# Editing a minibinder against a nucleoside diphosphate kinase regulator

The target is the nucleoside diphosphate kinase regulator from the Bacteroidota/Chlorobiota group.

Target sequence: MSGIMQKEIILSKLDSQRLRERISLTKTTKESYALLNEISKAVIVEPQEIPADVVTMNSIVQFQYSKKAWEMQIVYPEDADIQKNKVSIFAPIAAALIGYKKGDVVDWSVPGGSIQLEILNIIYQPEAAGDFHL

Starting binder, the first reference: QSFKEFAAEILGADRSEAYKAFVRYVREKGLDNEEVEEEAIMEAITSPNYKEYAKRLIKLAKKLLKQQ

A model of the two together, with the target as the first chain:
């Protein structure tokens, strides 16, 4: 599991369907199984109903790690490009933040200890911008 | 440890061993600090799999050596 939140994440119906499809195309791993389990427990809403402060697929998220603010766009694997800060949903941090809200804090186990990740801002959410085609 | 030996060690490791090997290597070269270790952690959590993580650690080490 992402080692994290007690509350259910929020996903759009579209994101849920697309995520399940991508997971089905990969070999089962501990990480992909955990992501699928989180998706199965998610509160599913229509894309137009997603609160603007929820992290969704293709969102650009600013988060706090250590003493620095970091930024990434959470994308499907085929769009990943770390040099442009486009992070695959299959990367641990993207999987850990999907469906959570601005202000949420996620604890994560990493090599060398544990870290806290705080969602500071959602700079771009496709749904809030009316970009329902992504 | 040579860069080639380090790269071979990283490519043969798992995520936990790779991080430890990276930190040991940069410490031996006098290049370790808090920012370097934070960047290595960021590479771990943004990498979708170990193969990508290993490549990113090797690239990071090479970048740090060039900045000497």
């Amino acid at each position: 599991m992402s080692g994290i939140m007690q509350k259910e994440i929020i996903l759009s119906k579209l994101d849920s369907q697309r995520l399940r499809e991508r997971i089905s195309l990969t070999k089962t791993t501990k990480e992909s199984y955990a992501l699928l389990n989180e998706i199965s427990k998610a509160v599913i809403v229509e894309p137009q109903e997603i609160p603007a402060d929820v992290v969704t697929m293709n969102s650009i998220v600013q988060f706090q790690y250590s003493k620095k603010a970091w930024e990434m766009q959470i994308v499907y694997p085929e769009d990943a490009d770390i040099q442009k800060n486009k992070v695959s949903i299959f990367a641990p941090i993207a999987a850990a933040l999907i469906g959570y809200k601005k202000g949420d804090v996620v604890d994560w186990s990493v090599p060398g200890g544990s870290i806290q990740l705080e969602i500071l801002n959602i700079i771009y959410q496709p749904e809030a911008a009316g970009d329902f085609h992504l | 440890q040579s860069f080639k030996e380090f790269a071979a060690e990283i490519l043969g490791a798992d995520r936990s061993e790779a991080y430890k090997a990276f930190v040991r290597y940069v410490r031996e070269k006098g290049l370790d600090n808090e920012e370097v270790e934070e960047e290595a952690i960021m590479e771990a959590i943004t990498s979708p799999n170990y193969k990508e993580y290993a490549k990113r650690l090797i690239k990071l080490a090479k970048k740090l050596l060039k900045q000497q």

Every structure and binding effect described here is predicted by computation rather than measured.

## Design 1: Y19L + M42I + T46I

The binder's Tyr19 rests on target Pro111, its Met42 on the aromatic cluster of Phe63, Tyr65 and Trp70, and its Thr46 on Val87. Predicted affinity falls sharply, and no reliable binding arrangement emerges. All three replacements are hydrophobic, so shape may matter: isoleucine branches near the backbone and lacks methionine's flexible reach.

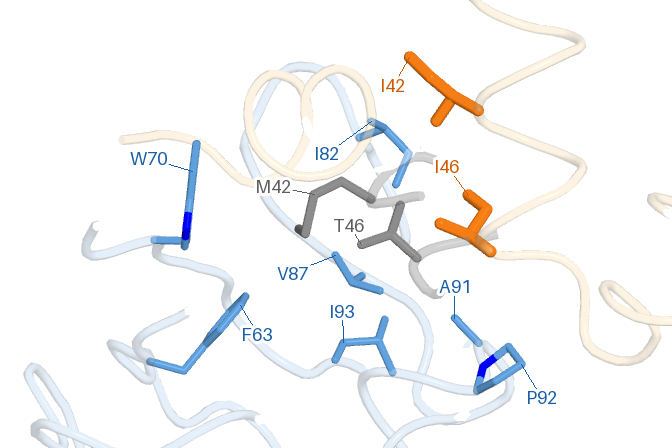
Binder edits T46I and M42I near target Phe63, Trp70 and Val87, with old side chains gray, new ones orange and target residues blue. Throughout, dashed lines are the polar contacts of just the one model drawn; the discussion ignores those that don't recur across predictions.

## Design 2: Y19D + I45V + R56I

Besides Tyr19 on target Pro111, these edits involve binder Arg56, which lies against target Ile82, and Ile45. That residue contacts target Ile93 and Trp108 and forms a backbone-to-backbone hydrogen bond with Ile93.

The result is a large fall in predicted affinity, with the binder's position left uncertain. Each replacement is smaller, so lost nonpolar surface is a plausible cause.

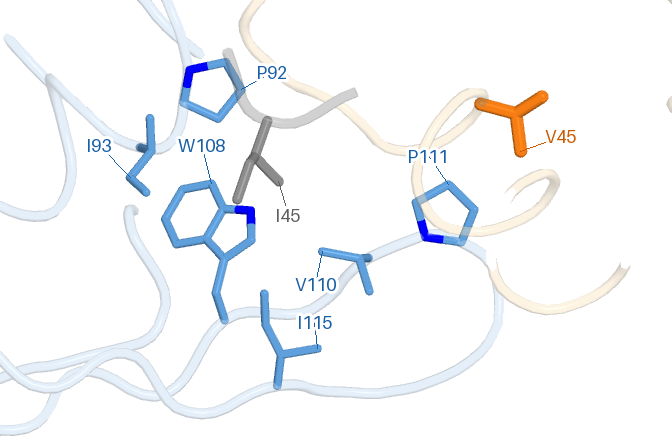
I45V overlaid on the reference pose, near target Ile93, Trp108 and Val110.

## Design 3: E34L + E35K + E38Q

Binder Glu34 and Glu35 only graze target Ser66 and Lys68, respectively, while Glu38 lies against Tyr65 and Ser66 and hydrogen-bonds to the serine. Predicted affinity falls steeply, and the complex cannot be modelled with confidence. Removing three negative charges and adding a positive one may be costly beside target Lys67 and Lys68.

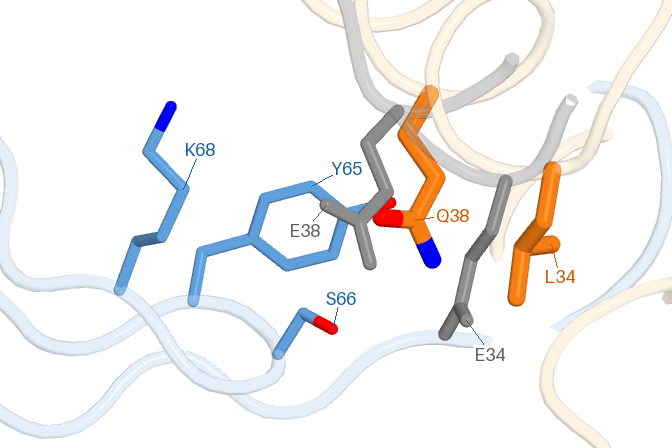
E38Q and E34L superimposed on the reference pose, beside target Tyr65, Ser66 and Lys68.

## Design 4: S16E + I41V

Binder Ser16 brushes target Pro111, and Ile41 sits on Tyr65 and Val110. Predicted affinity stays about level, and the reference is kept.

Glu16 now rests on Pro111, while Val41 retains both partners and adds target Ile115. Binder Arg15 and Ala44 also settle against target Pro92 and Pro111, respectively. A longer list of contacts need not mean tighter predicted binding.

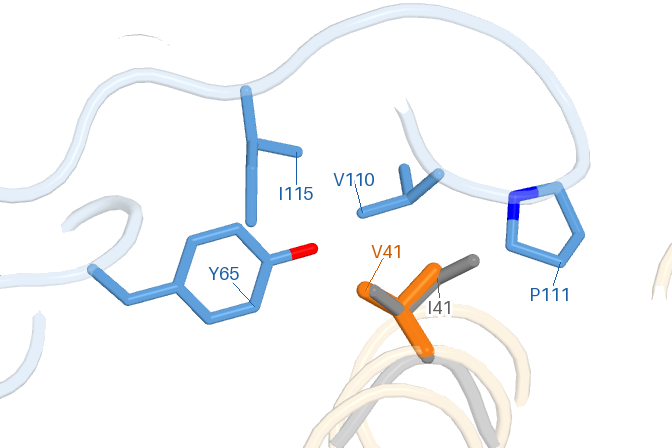
I41V among target Tyr65, Val110, Pro111 and Ile115.

## Design 5: E34A + E38V + M42S + S47A

Binder Glu34 and Glu38 face target Ser66, Met42 covers the aromatic cluster, and Ser47 lightly touches Ala91 and Pro92. With these edits, predicted affinity falls a long way and no dependable pose is found. Valine's side chain cannot hydrogen-bond to Ser66, and serine offers aromatic rings little surface. Either could contribute.

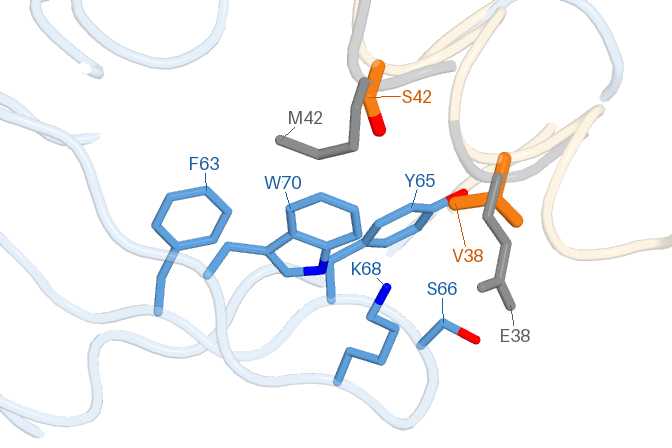
E38V and M42S laid onto the reference pose, near target Phe63, Tyr65, Ser66 and Trp70.

## Design 6: E38K + P48K

Lysines replace binder Glu38, the hydrogen-bond partner of target Ser66, and Pro48, a loop residue lying on target Phe90. Predicted affinity falls heavily, leaving the binding geometry unresolved. Lys38 would bring positive charge toward the target's own lysines, and Lys48 would put a charged, flexible chain at a nonpolar contact.

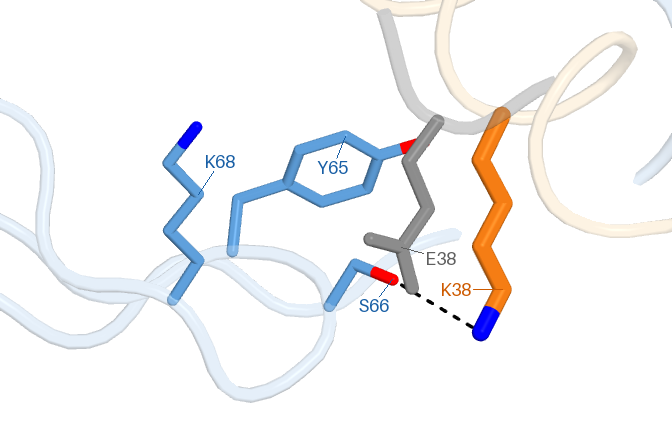
E38K beside target Tyr65, Ser66 and Lys68.

## Design 7: E35D + E38L + M42I

Binder Glu35 skims target Lys68, Glu38 meets Tyr65 and Ser66, and Met42 lies on the aromatic cluster. A large fall in predicted affinity follows, without a trustworthy model of the complex. E35D preserves charge, so suspicion rests more on the lost carboxylate at 38 and the altered shape at 42.

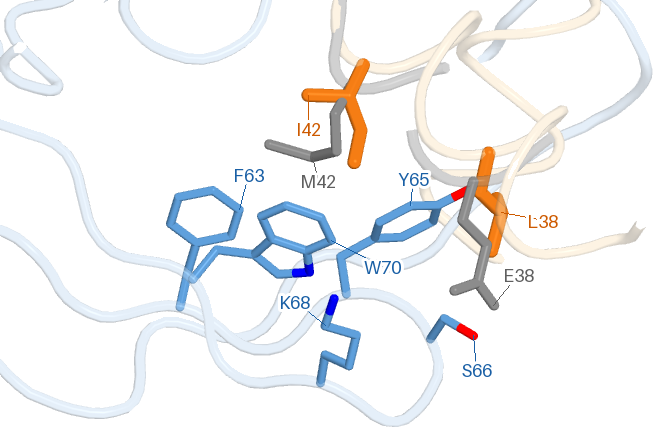
E38L and M42I overlaid on the reference pose, near target Phe63, Tyr65, Ser66 and Trp70.

## Design 8: R15L + S16I + E38Q + I45W

Binder Arg15 and Ser16 sit at the fringe of target Pro111, Glu38 bonds to Ser66, and Ile45 nestles against Ile93 and Trp108. Predicted affinity falls far below the reference's, and the placement is unreliable. Tryptophan may be too bulky to let the backbone approach Ile93, though Glu38 also loses its charge here.

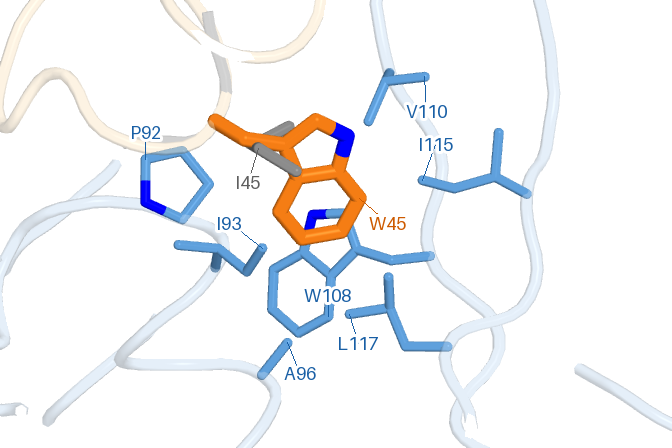
I45W among target Ile93, Trp108, Val110 and Ile115.

## Design 9: R15A + E34Y + K59M

Binder Arg15, Glu34 and Lys59 make only glancing contact with target Pro111, Ser66 and Gln83, respectively. Predicted affinity falls sharply, and no convincing pose remains. Such faint contacts do not explain so large a loss.

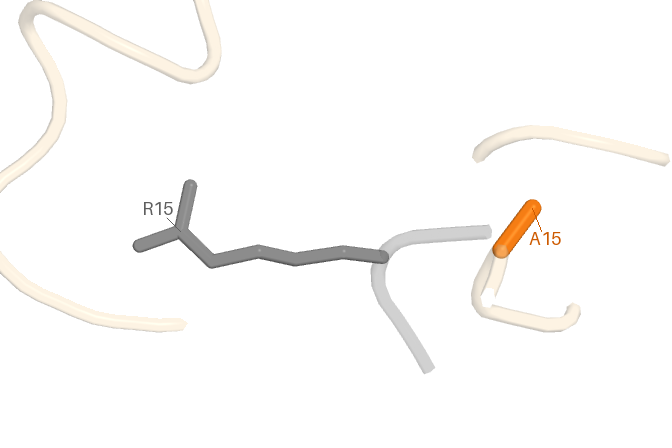
R15A laid onto the reference pose, with no target residue close enough to draw.

## Design 10: E35I + E38Q + M42L + S47V

Binder Glu38 and Met42 engage target Ser66 and the aromatic cluster, while Glu35 grazes Lys68 and Ser47 grazes Ala91 and Pro92. The edits bring a steep fall in predicted affinity and an uncertain pose.

Glutamine can still hydrogen-bond, yet every design carrying E38Q has fared badly. That hints at a role for charge, although the edit never appears alone.

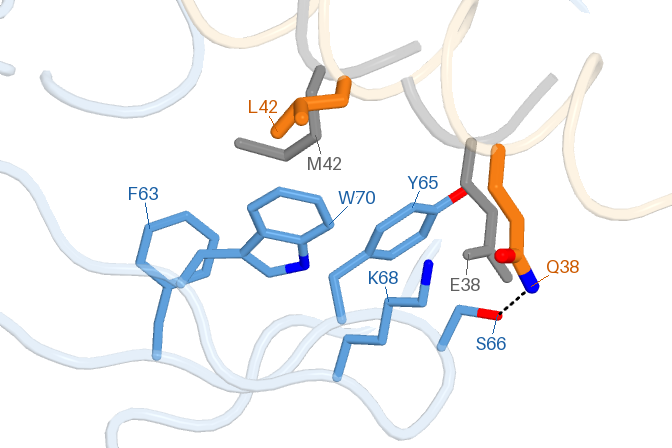
E38Q and M42L near target Phe63, Tyr65, Ser66 and Trp70.

## Design 11: R15K + I45L + P48V

Binder Arg15 brushes target Pro111, Ile45 contacts Ile93 and Trp108, and Pro48 lies on Phe90. Predicted affinity rises, and this design becomes the reference with all three edits.

Leu45 keeps the same partners and the backbone hydrogen bond, Val48 touches target Ala91 as well as Phe90, and Lys15 grazes Pro92. The unedited binder Glu34 gains a salt bridge to target Lys67. Small changes in hydrophobic shape may seat the binder better, but no single edit can be credited.

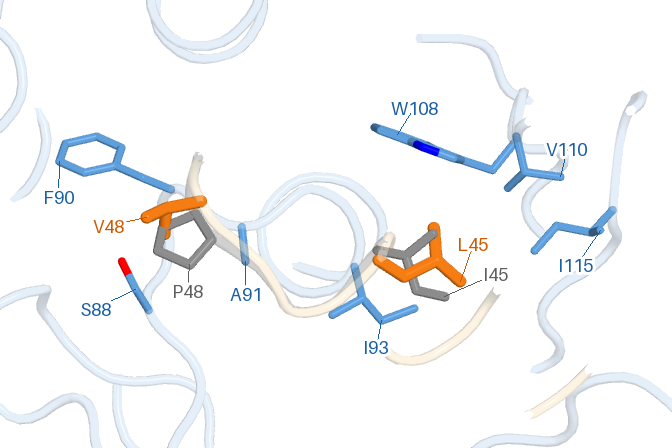
I45L and P48V beside target Phe90, Ala91, Ile93 and Trp108.

## Design 12: Y19S + L45I + T46Y

In this reference, binder Tyr19 has no lasting target contact, Leu45 lies on Ile93 and Trp108, and Thr46 meets Val87. Predicted affinity falls greatly, and the binder has no well-defined position.

The starting design had a pose with Ile45, so that reversion is unlikely to be the whole cause. Tyr46 may crowd the surface around Val87, or losing Tyr19 may disturb the binder's own fold.

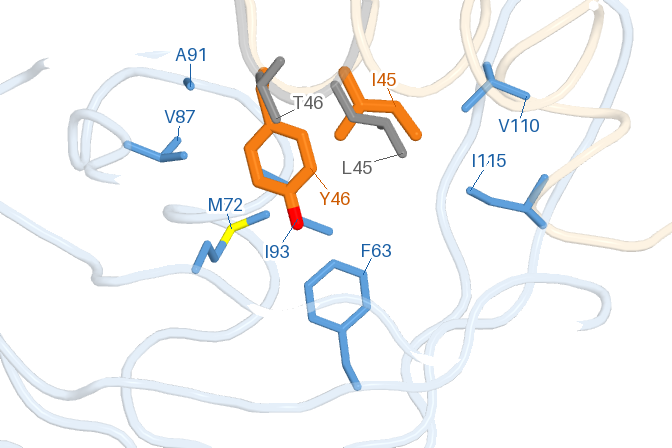
T46Y and L45I superimposed on the reference pose, near target Met72, Val87 and Ile93.

## Design 13: Y19F + L45R

Binder Tyr19, not steadily touching the target, loses its hydroxyl, and arginine replaces Leu45 against target Ile93 and Trp108. Predicted affinity falls drastically, with no credible arrangement of the two chains. Arginine is the likelier cause, since burying a charge among hydrophobic side chains costs it favorable contact with water.

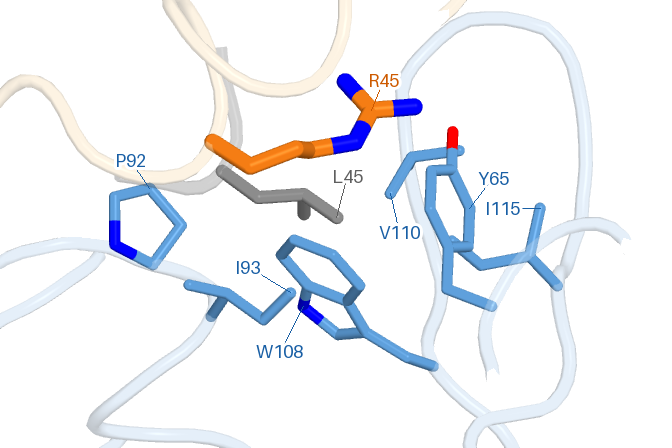
L45R among target Ile93, Trp108, Val110 and Ile115.

## Design 14: F3L + S16E

Neither binder Phe3 nor Ser16 holds a steady target contact in the reference. With the pair of edits, predicted affinity rises, and both pass into the new reference.

Glu16 rests on target Pro111 and hydrogen-bonds to the backbone of Gly112, probably because it reaches farther than serine. Binder Ile41 and Ala44 also gain contact with Pro111, while Leu3 stays clear of the target. S16E brought no net gain in design 4, so its value may depend on the accompanying residues.

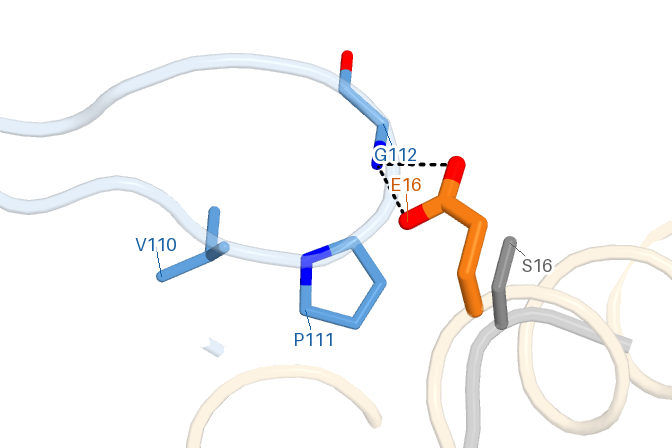
S16E near target Val110, Pro111 and Gly112.

## Design 15: E28S + N33S + V48P + Y50P

Of these binder residues, only Val48 consistently touches the target, at Phe90 and Ala91. Predicted affinity falls, though less than in the earlier losses.

The restored Pro48 only skims those residues, and the other new side chains make no steady contact. Looser packing fits the outcome, but Pro50 might also alter the start of the binder's fourth helix.

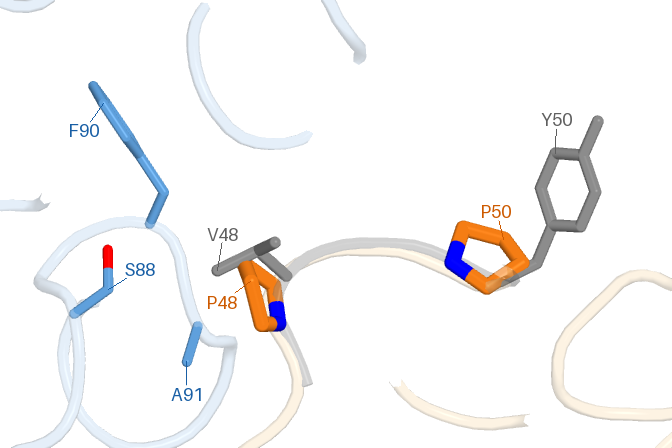
V48P and Y50P near target Ser88, Phe90 and Ala91.

## Design 16: E16S + I41S + M42F

Binder Glu16 engages target Pro111 and Gly112, Ile41 spans Tyr65, Val110 and Pro111, and Met42 covers the aromatic cluster. Predicted affinity falls by a wide margin.

The binder shifts. Ser16 loses hold of the target, and Ser41 just grazes Tyr65, although Phe42 still meets the cluster. Binder Glu34 loses its salt bridge, and Glu38 no longer packs against Tyr65 or Ser66. Shrinking residue 41 while enlarging its neighbor may reseat the helix, disrupting contacts beyond the edited positions.

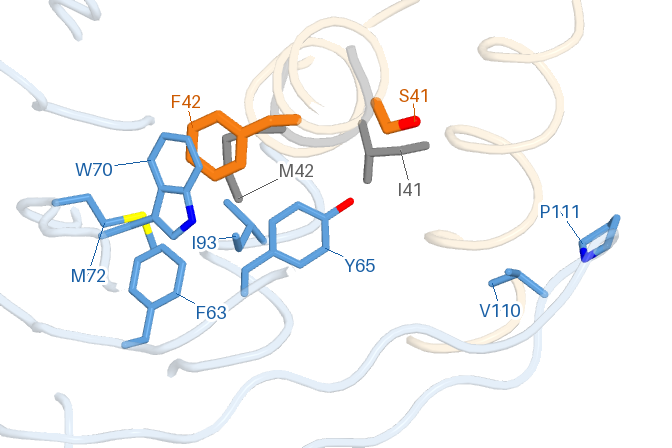
M42F and I41S near target Phe63, Tyr65, Trp70 and Val110.

## Design 17: A44H + L45K

Binder Ala44 sits against target Pro111, while Leu45 now contacts Ile93 and Val110 and retains its backbone bond. There is a large fall in predicted affinity, and the pose becomes doubtful. Like arginine, lysine probably suits this hydrophobic site poorly, and histidine may not fit where alanine did.

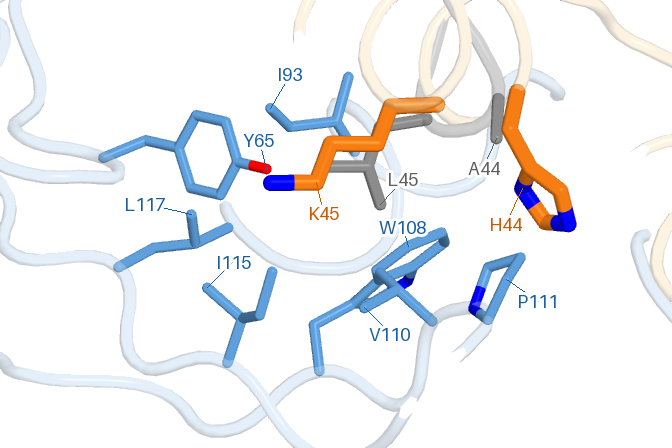
L45K and A44H near target Ile93, Trp108, Val110 and Pro111.

## Design 18: L11E + E38D + I41V + N49S

Binder Leu11 and Asn49 are loop residues without steady target contacts. Glu38 meets target Tyr65 and Ser66, and Ile41 touches Tyr65, Val110 and Pro111. Predicted affinity rises, and all four edits are kept.

Asp38 preserves the negative charge, the Tyr65 contact and the hydrogen bond to Ser66. Val41 holds Tyr65 and Val110 but releases Pro111, and binder Glu16 loses its bond to Gly112. Glu11 and Ser49 form no lasting contacts. These changes do not explain the gain, but they suggest that a shorter acid suffices at 38.

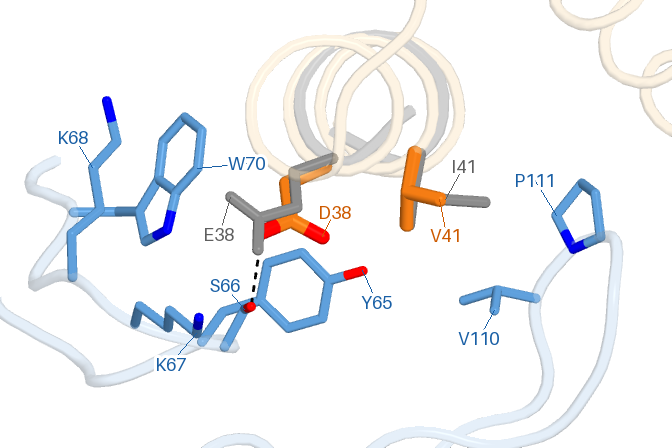
E38D and I41V beside target Tyr65, Ser66, Lys67 and Val110.

## What the predictions favor

Design 18 is the best overall, combining the edits of designs 11, 14 and 18. Its interface is confidently modelled, and its predicted affinity is far above the starting binder's.

Final sequence: QSLKEFAAEIEGADKEEAYKAFVRYVREKGLDNEEVEDEAVMEALTSVSYKEYAKRLIKLAKKLLKQQ

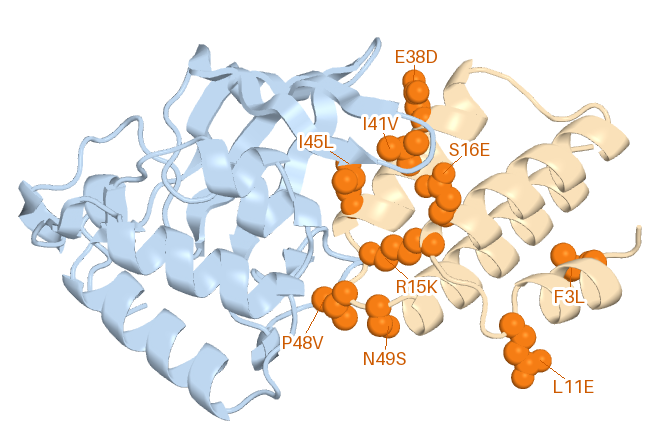
The final complex, with the target pale blue, the binder pale orange and side chains that differ from the start shown as orange spheres.

Because edits always came in groups, preferences at single positions remain inferences. The binder's third helix carries most of the interface, and the predictions favor moderately sized hydrophobic side chains at its center. These are valine or isoleucine at 41 against target Tyr65 and Val110, methionine at 42 against Phe63, Tyr65 and Trp70, and leucine at 45, whose backbone bonds to Ile93. Just beyond, binder Thr46 suits target Val87, and Val48 suits Phe90 and Ala91.

Toward the target's lysine-bearing loop, the predictions favor acids: aspartate or glutamate at binder position 38 for Ser66, and Glu34 for Lys67. Around the edges, binder Glu16 and Tyr19 rest on target Pro111, and Arg56 on Ile82.

The predictions argue against removing the negative charge at binder position 38, placing a positive charge or a large ring at 45, and putting serine at 41 or 42. Even conservative replacements of Met42 deserve caution, since every design without it has much lower predicted affinity.